# Fitting a nanobody to the helices of Mini-ribonuclease 3

How can a binder grip a surface that mixes greasy side chains with acids? Hydrophobic groups favor burial, whereas carboxylates need partners to replace the water they lose. A helical site on Mini-ribonuclease 3 from Oscillospiraceae poses this problem for a nanobody. Every structure and outcome here is computed, and none has been checked by experiment.

Target: MNLENNNPKLISPLTLAFVGDGVYDLLVRKYLVNHHDLHVGELNKMKVKFVNCKSQAEFAKMLMPILTEEELSIYKRGRNASPKCTPKHGTVGDYHSATGFEALFGFLYLKGETDRIETLFNKIVESREITE

Starting nanobody: QVQLQESGGGLVQPGGSLRLSCAASGDVDSINAMGWYRQSPGKQRELVATIDFLGRTKHVYSVKGRFTISRENAKNAWYLQMNSLKPEDTGVYYCHADRLLTPSSWGQGTQVTVSS

Structure prediction before any mutation:
């Protein structure tokens, strides 16, 4: 079955987040390698700043106003899913929001919306590079 | 998807100037970086300059101080200002849109010829 050409609304939100965790991690890794000439240890430290639960929760809040109705629904389903453990560096709310964030990226990837993923990711990077 | 169209090439004397343009259409907000590449006869395509979506630029050593990459956000257009042109700058110049997950997009190229 080719899930990338179908609307994957029926996939469980935790399974979507499972896919989205990998998709988002790859985006961050490729972005960092393309824009920084650093040792892998330094690249990993920078990656953590993008992938930790608190940061993903903050990015989700920033993205909400530009999400379509379908995208927002997927995010909320992931946010409302019951995770089995809580990270040490964040609230339960941050972990839920991060799960919704990852479900969104997993959904878009399996739907084949890679241009949309790249647009959303560019917004995330832009938010971290703007100081004013 | 992103579509790119170059323009502004032509024949120019050594020491002259040209400005190349690249117009982008489609999912332009997905572009992570734009670049200009060139291919001289008998050689492989080589990078000339890049500008990322935050406006940070890089130029290869051989064109530094002579070429300037820039963009105009209102028009979804990118430029390569080429000054003090030399015969060795002759080639086909390509606009390139880089993305992180999606394969990059190339324009069809515009010919630049620097000769007496």
């Amino acid at each position: 079955m080719n899930l990338e050409n179908n609307n994957p609304k029926l996939i469980s939100p935790l399974t979507l987040a499972f896919v989205g965790d990998g998709v988002y991690d790859l985006l961050v890794r490729k972005y960092l390698v393309n824009h920084h000439d650093l040792h892998v240890g330094e690249l990993n430290k920078m990656k953590v700043k993008f992938v930790n639960c608190k940061s993903q929760a903050e990015f989700a809040k920033m993205l909400m106003p530009i999400l379509t109705e379908e995208e927002l629904s997927i995010y909320k389903r992931g946010r409302n899913a019951s995770p089995k453990c809580t990270p040490k560096h964040g609230t339960v709310g941050d972990y839920h929001s991060a799960t919704g964030f990852e479900a969104l990226f997993g959904f878009l990837y399996l739907k084949g919306e890679t241009d949309r993923i790249e647009t959303l990711f560019n917004k995330i990077v832009e938010s971290r590079e703007i100081t004013e | 998807q992103v579509q790119l169209q170059e323009s502004g090439g032509g024949l120019v004397q050594p020491g002259g100037s040209l400005r190349l343009s690249c117009a982008a259409s489609g999912d332009v907000d997905s572009i992570n970086a734009m670049g200009w590449y060139r291919q001289s006869p008998g050689k492989q395509r080589e990078l000339v300059a890049t500008i990322d979506f935050l406006g940070r630029t890089k130029h290869v050593y051989s064109v530094k101080g002579r070429f300037t990459i820039s963009r105009e956000n209102a028009k979804n257009a990118w430029y390569l200002q080429m000054n003090s042109l030399k015969p060795e700058d002759t080639g086909v110049y390509y606009c390139h849109a880089d993305r992180l997950l999606t394969p990059s997009s190339w324009g069809q190229g515009t010919q630049v010829t620097v000769s007496s």

Numbering is sequential along each chain, without an antibody scheme. Each candidate modifies the incumbent, the best design so far. Substitutions always belong to the binder.

## 1. Positions 99 and 100

How would you characterise the impact of R99→K and L100→Q on the bound state?

Prediction: It is greatly destabilised. In CDR3, R99 forms a salt bridge with target D115, while L100 nestles among target L27, K30, Y31 and F121. The candidate has no reliable pose. Glutamine's amide may suit that largely hydrophobic patch poorly, though lysine could share the blame.

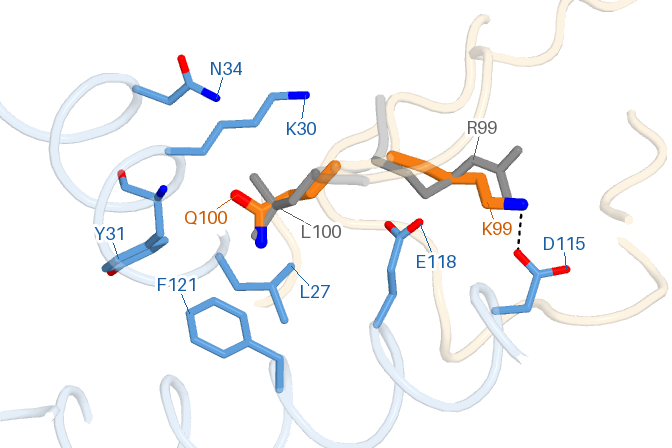
R99→K and L100→Q near target L27, Y31, D115 and F121, with old side chains gray, new ones orange and target residues blue. Dashes in these pictures mark polar contacts in a single prediction; some don't hold up in repeat predictions, and the text doesn't count them.

## 2. Positions 29 and 102

How does a binder with D29→Y and T102→P compare with the incumbent?

Prediction: It probably underperforms. The backbone of CDR1's D29 hydrogen-bonds to target N122, and CDR3's T102 bonds to target T114 and E118. Proline lacks both a hydroxyl and a backbone NH, a plausible handicap, but the new pose is too uncertain to tell.

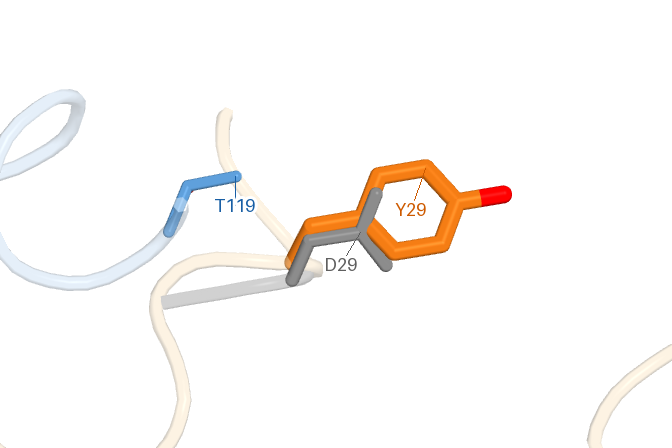
D29→Y beside target T119.

## 3. Positions 32 and 100

Do N32→A and L100→N leave binding intact?

Prediction: No, they impair it, and the model finds no convincing placement. N32 in CDR1 only grazes the target, so replacing the well-embedded L100 with an amide is the likelier cause.

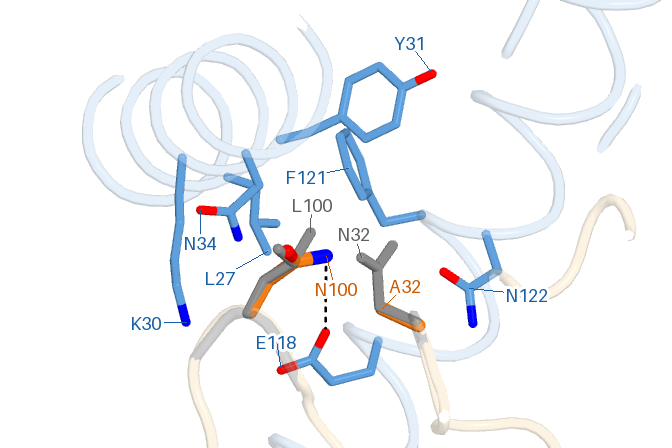
N32→A and L100→N near target L27, Y31, F121 and N122.

## 4. Positions 29 and 54

What do D29→S and L54→I do to the bound state?

Prediction: They destabilise it. CDR2's L54 rests against target E126 and E129, and D29 bonds through its backbone. Both roles look transferable, yet no dependable pose emerges, so contacts leave the loss unexplained.

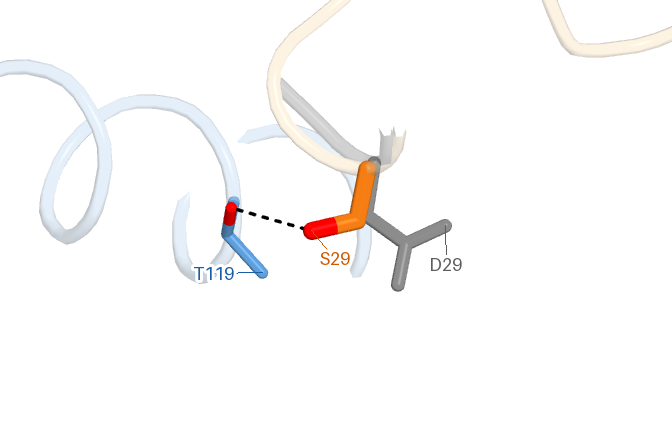
D29→S beside target T119.

## 5. Positions 27 and 102

How does the candidate with D27→S and T102→N measure up?

Prediction: It probably outperforms the incumbent. CDR1's D27 sits close to another negative charge, target D115, whereas serine hydrogen-bonds to it. N102 keeps threonine's partners, target T114 and E118, and adds D115 and the T114 backbone. Less repulsion and richer hydrogen bonding could both help. Both substitutions carry forward.

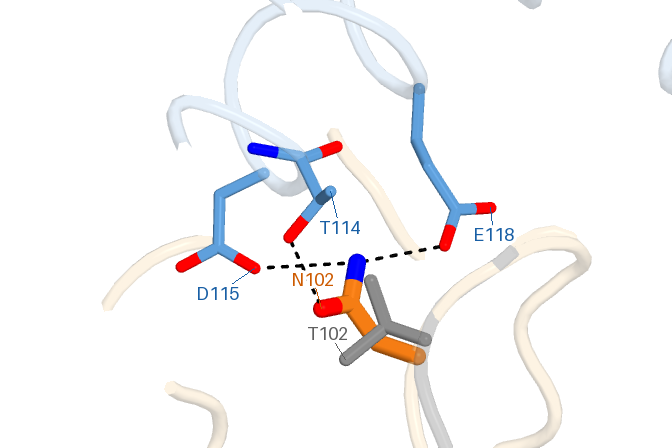
T102→N among target T114, D115 and E118.

## 6. Positions 100 and 101

Does binding survive L100→T and L101→I?

Prediction: Yes, essentially untouched. T100 loses target F121 but still meets L27, K30 and Y31. Its CDR3 neighbor I101 stays against target L27 and E118, trading I117 for T114. Threonine's methyl group may preserve enough nonpolar contact. The incumbent stays.

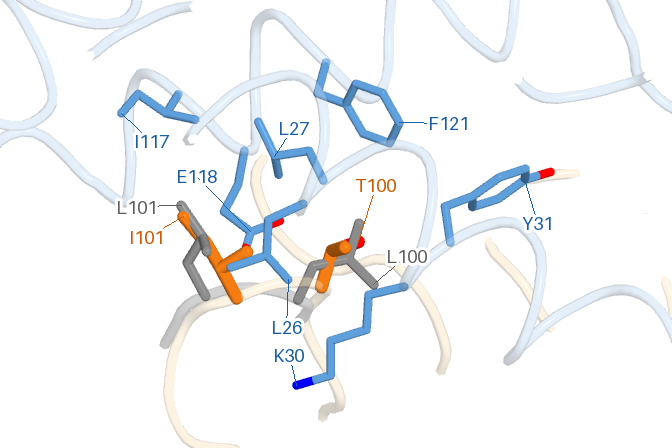
L100→T and L101→I near target L27, Y31, I117 and F121.

## 7. Positions 29 and 99

How does the bound state respond to D29→S and R99→G?

Prediction: It is destabilised. S29 gains a hydrogen bond to target T119, but glycine gives up the salt bridge to target D115 and scarcely reaches the surface. Binder N102 also loses some bonding to target T114 and E118. These losses may outweigh the gain.

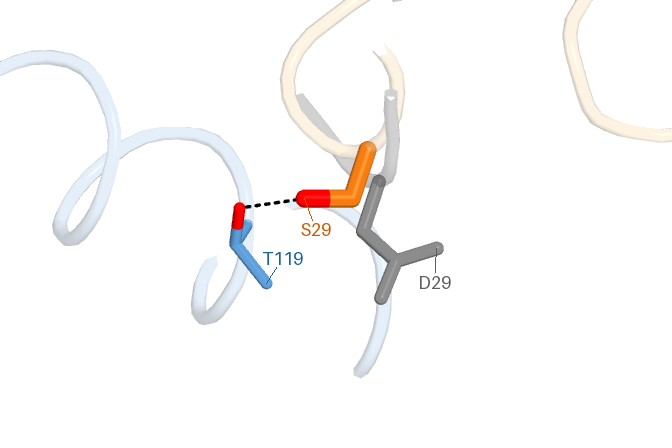
D29→S next to target T119.

## 8. Positions 29 and 99

Where do D29→E and R99→Q place the binder against the incumbent?

Prediction: Probably below it. E29 retains aspartate's contacts with target T119 and N122. Q99 replaces the salt bridge with a neutral hydrogen bond to target D115 and leans on E118. Binder N102 loosens its hold on target T114. No single cause stands out.

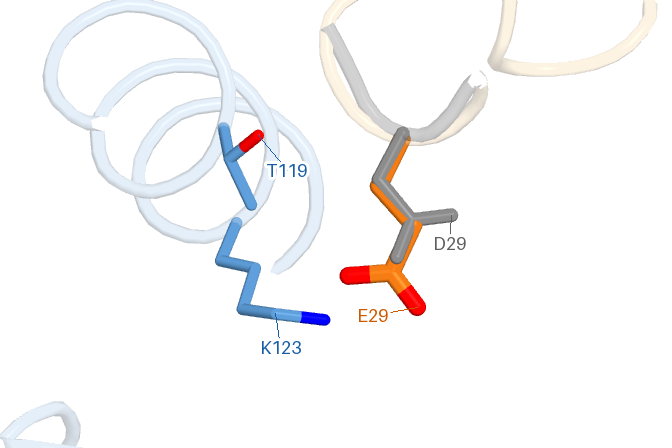
D29→E near target T119 and K123.

## 9. Positions 32 and 99

Is binding preserved with N32→Q and R99→Y?

Prediction: Yes, and it improves. Q32 touches target H35 without asparagine's hydrogen bond. Y99 abandons the salt bridge to target D115 and lies against E118, while binder F53 gains contact with target Y31. The salt bridge thus appears dispensable, perhaps because a broad ring offers useful surface instead. This pair joins the incumbent.

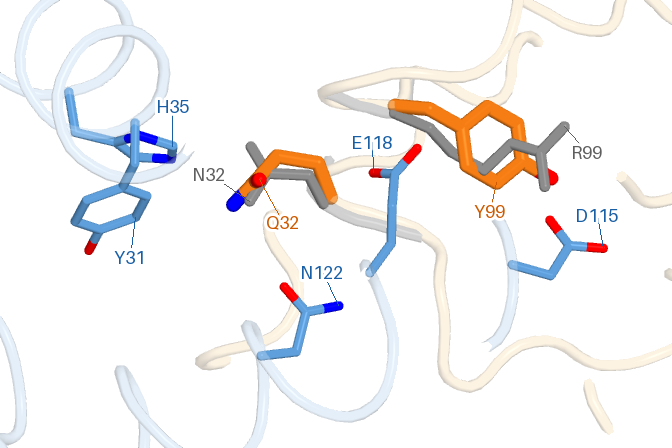
N32→Q and R99→Y near target H35, D115 and E118.

## 10. Positions 30 and 32

How would you describe the effect of S30→N and Q32→S on the bound state?

Prediction: It is stabilised. CDR1's S30 lies against target D115 and E118, but N30 hydrogen-bonds to both and reaches T119. S32 largely withdraws from target H35. An amide donating to carboxylates is an appealing explanation, though the smaller residue at 32 may contribute. Both substitutions are kept.

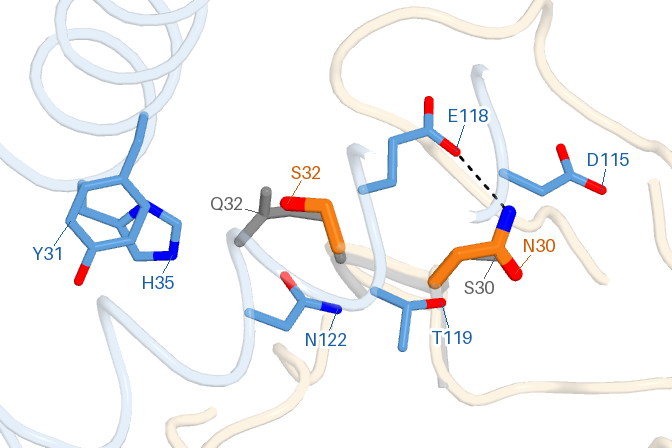
S30→N and Q32→S near target H35, D115, E118 and T119.

## 11. Positions 30 and 56

How does a binder carrying N30→S and R56→G fare against the incumbent?

Prediction: It probably falls short. Serine forfeits the hydrogen bonds to target D115 and E118. In CDR2, glycine removes arginine's bonds to target Y31 and H35 and its salt bridge with E129. Either loss could matter.

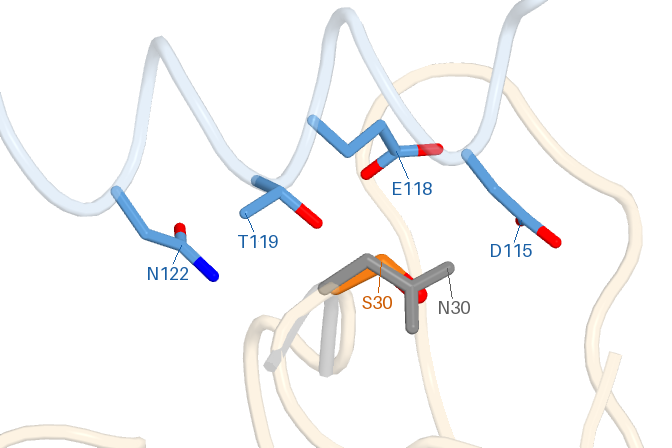
N30→S near target D115, E118 and T119.

## 12. Positions 54 and 101

Do L54→N and L101→E leave binding intact?

Prediction: No, they impair it severely, leaving no trustworthy pose. L101 sits among target L27, T114, I117 and E118, where glutamate would probably bury a charge beside another acid. Losing leucine's contact with target E126 and E129 at position 54 may add to the cost.

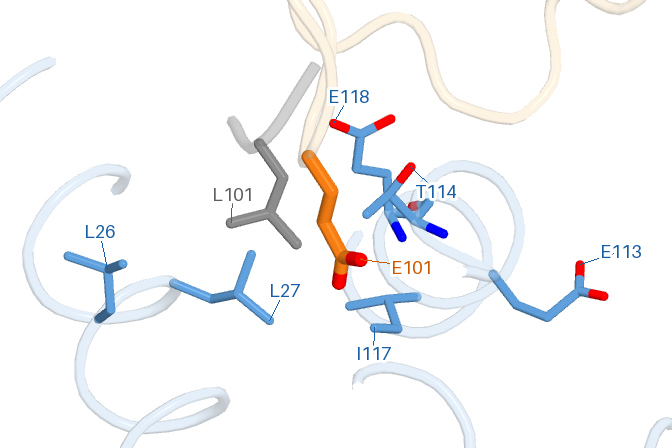
L101→E, laid onto the earlier design's pose, near target L27, I117 and E118.

## 13. Positions 29 and 99

What becomes of the bound state with D29→L and Y99→L?

Prediction: It is strongly destabilised, and the binder's placement becomes uncertain. Leucine may not reproduce tyrosine's flat contact with target E118. However, every candidate replacing D29 has lost, so that aspartate may matter beyond its backbone bond to target N122.

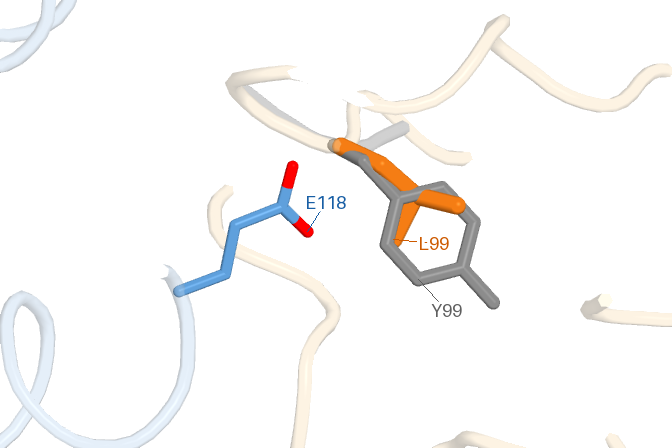
Y99→L beside target E118.

## 14. Positions 30 and 32

How does the candidate with N30→S and S32→F compare?

Prediction: It probably trails the incumbent by a wide margin. S30 again lacks asparagine's bonds to the target acids. F32 presses against target Y31, N34 and H35, which serine mostly leaves alone, and binder R56 loses its bond to Y31. The ring may crowd this region.

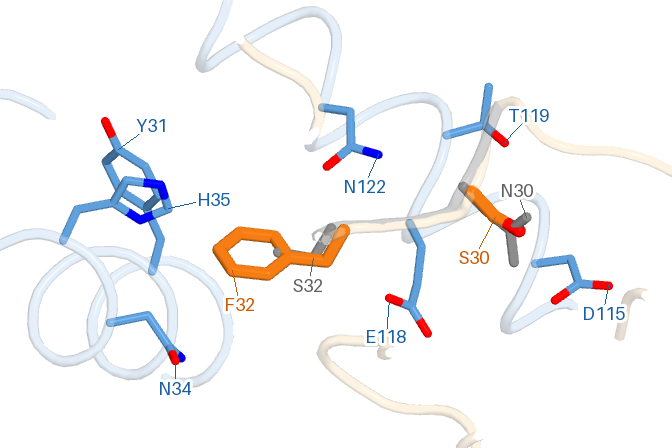
N30→S and S32→F near target Y31, H35, D115 and E118.

## 15. Positions 100 and 101

Does binding withstand L100→I and L101→F?

Prediction: No, it weakens. I100 loses target Y31. F101 reaches target V23, L26 and K30 but no longer lies against E118, and binder R56 loses its salt bridge with target E129. The larger ring may shift the fit unfavorably despite touching more hydrophobic surface.

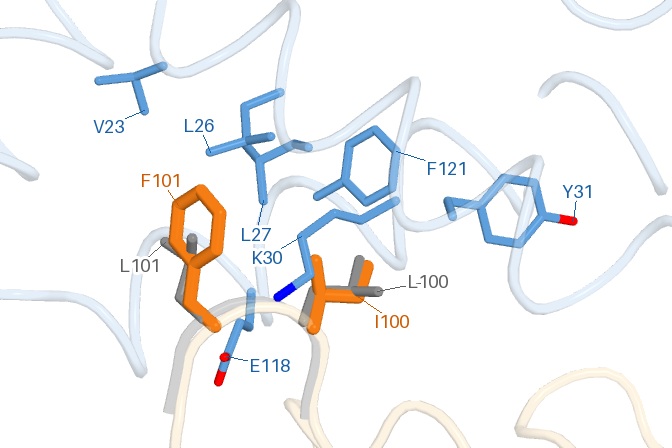
L100→I and L101→F near target V23, L26, L27 and Y31.

## What does this target want?

Candidate 10 is the best overall, carrying D27→S, S30→N, N32→S, R99→Y and T102→N relative to the start. Its modelled interface is confident, and its predicted binding is far better than the starting nanobody's.

Final nanobody: QVQLQESGGGLVQPGGSLRLSCAASGSVDNISAMGWYRQSPGKQRELVATIDFLGRTKHVYSVKGRFTISRENAKNAWYLQMNSLKPEDTGVYYCHADYLLNPSSWGQGTQVTVSS

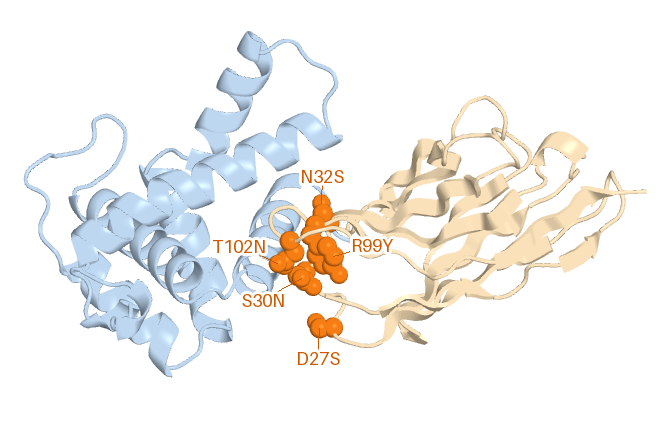
The final complex, with the target pale blue, the binder pale orange and side chains that differ from the start as orange spheres.

Substitutions come in pairs, so individual preferences are inferences. The predictions favor leucines at binder positions 100 and 101 against target L27, Y31, I117 and F121, with threonine and isoleucine tolerated together. Around target D115 and E118, they favor neutral hydrogen-bond donors, N30 and N102, alongside tyrosine at 99 and an uncharged residue at 27.

They also favor keeping D29, whose backbone joins that of binder I31 in bonding to target N122. In CDR2, F53 and L54 supply surface contact, while D52 and R56 hydrogen-bond to target H35 and R56 pairs with target E129.

The predictions disfavor amides at 100, an acid at 101, bulky rings at 32 or 101, proline at 102 and glycine at 56 or 99.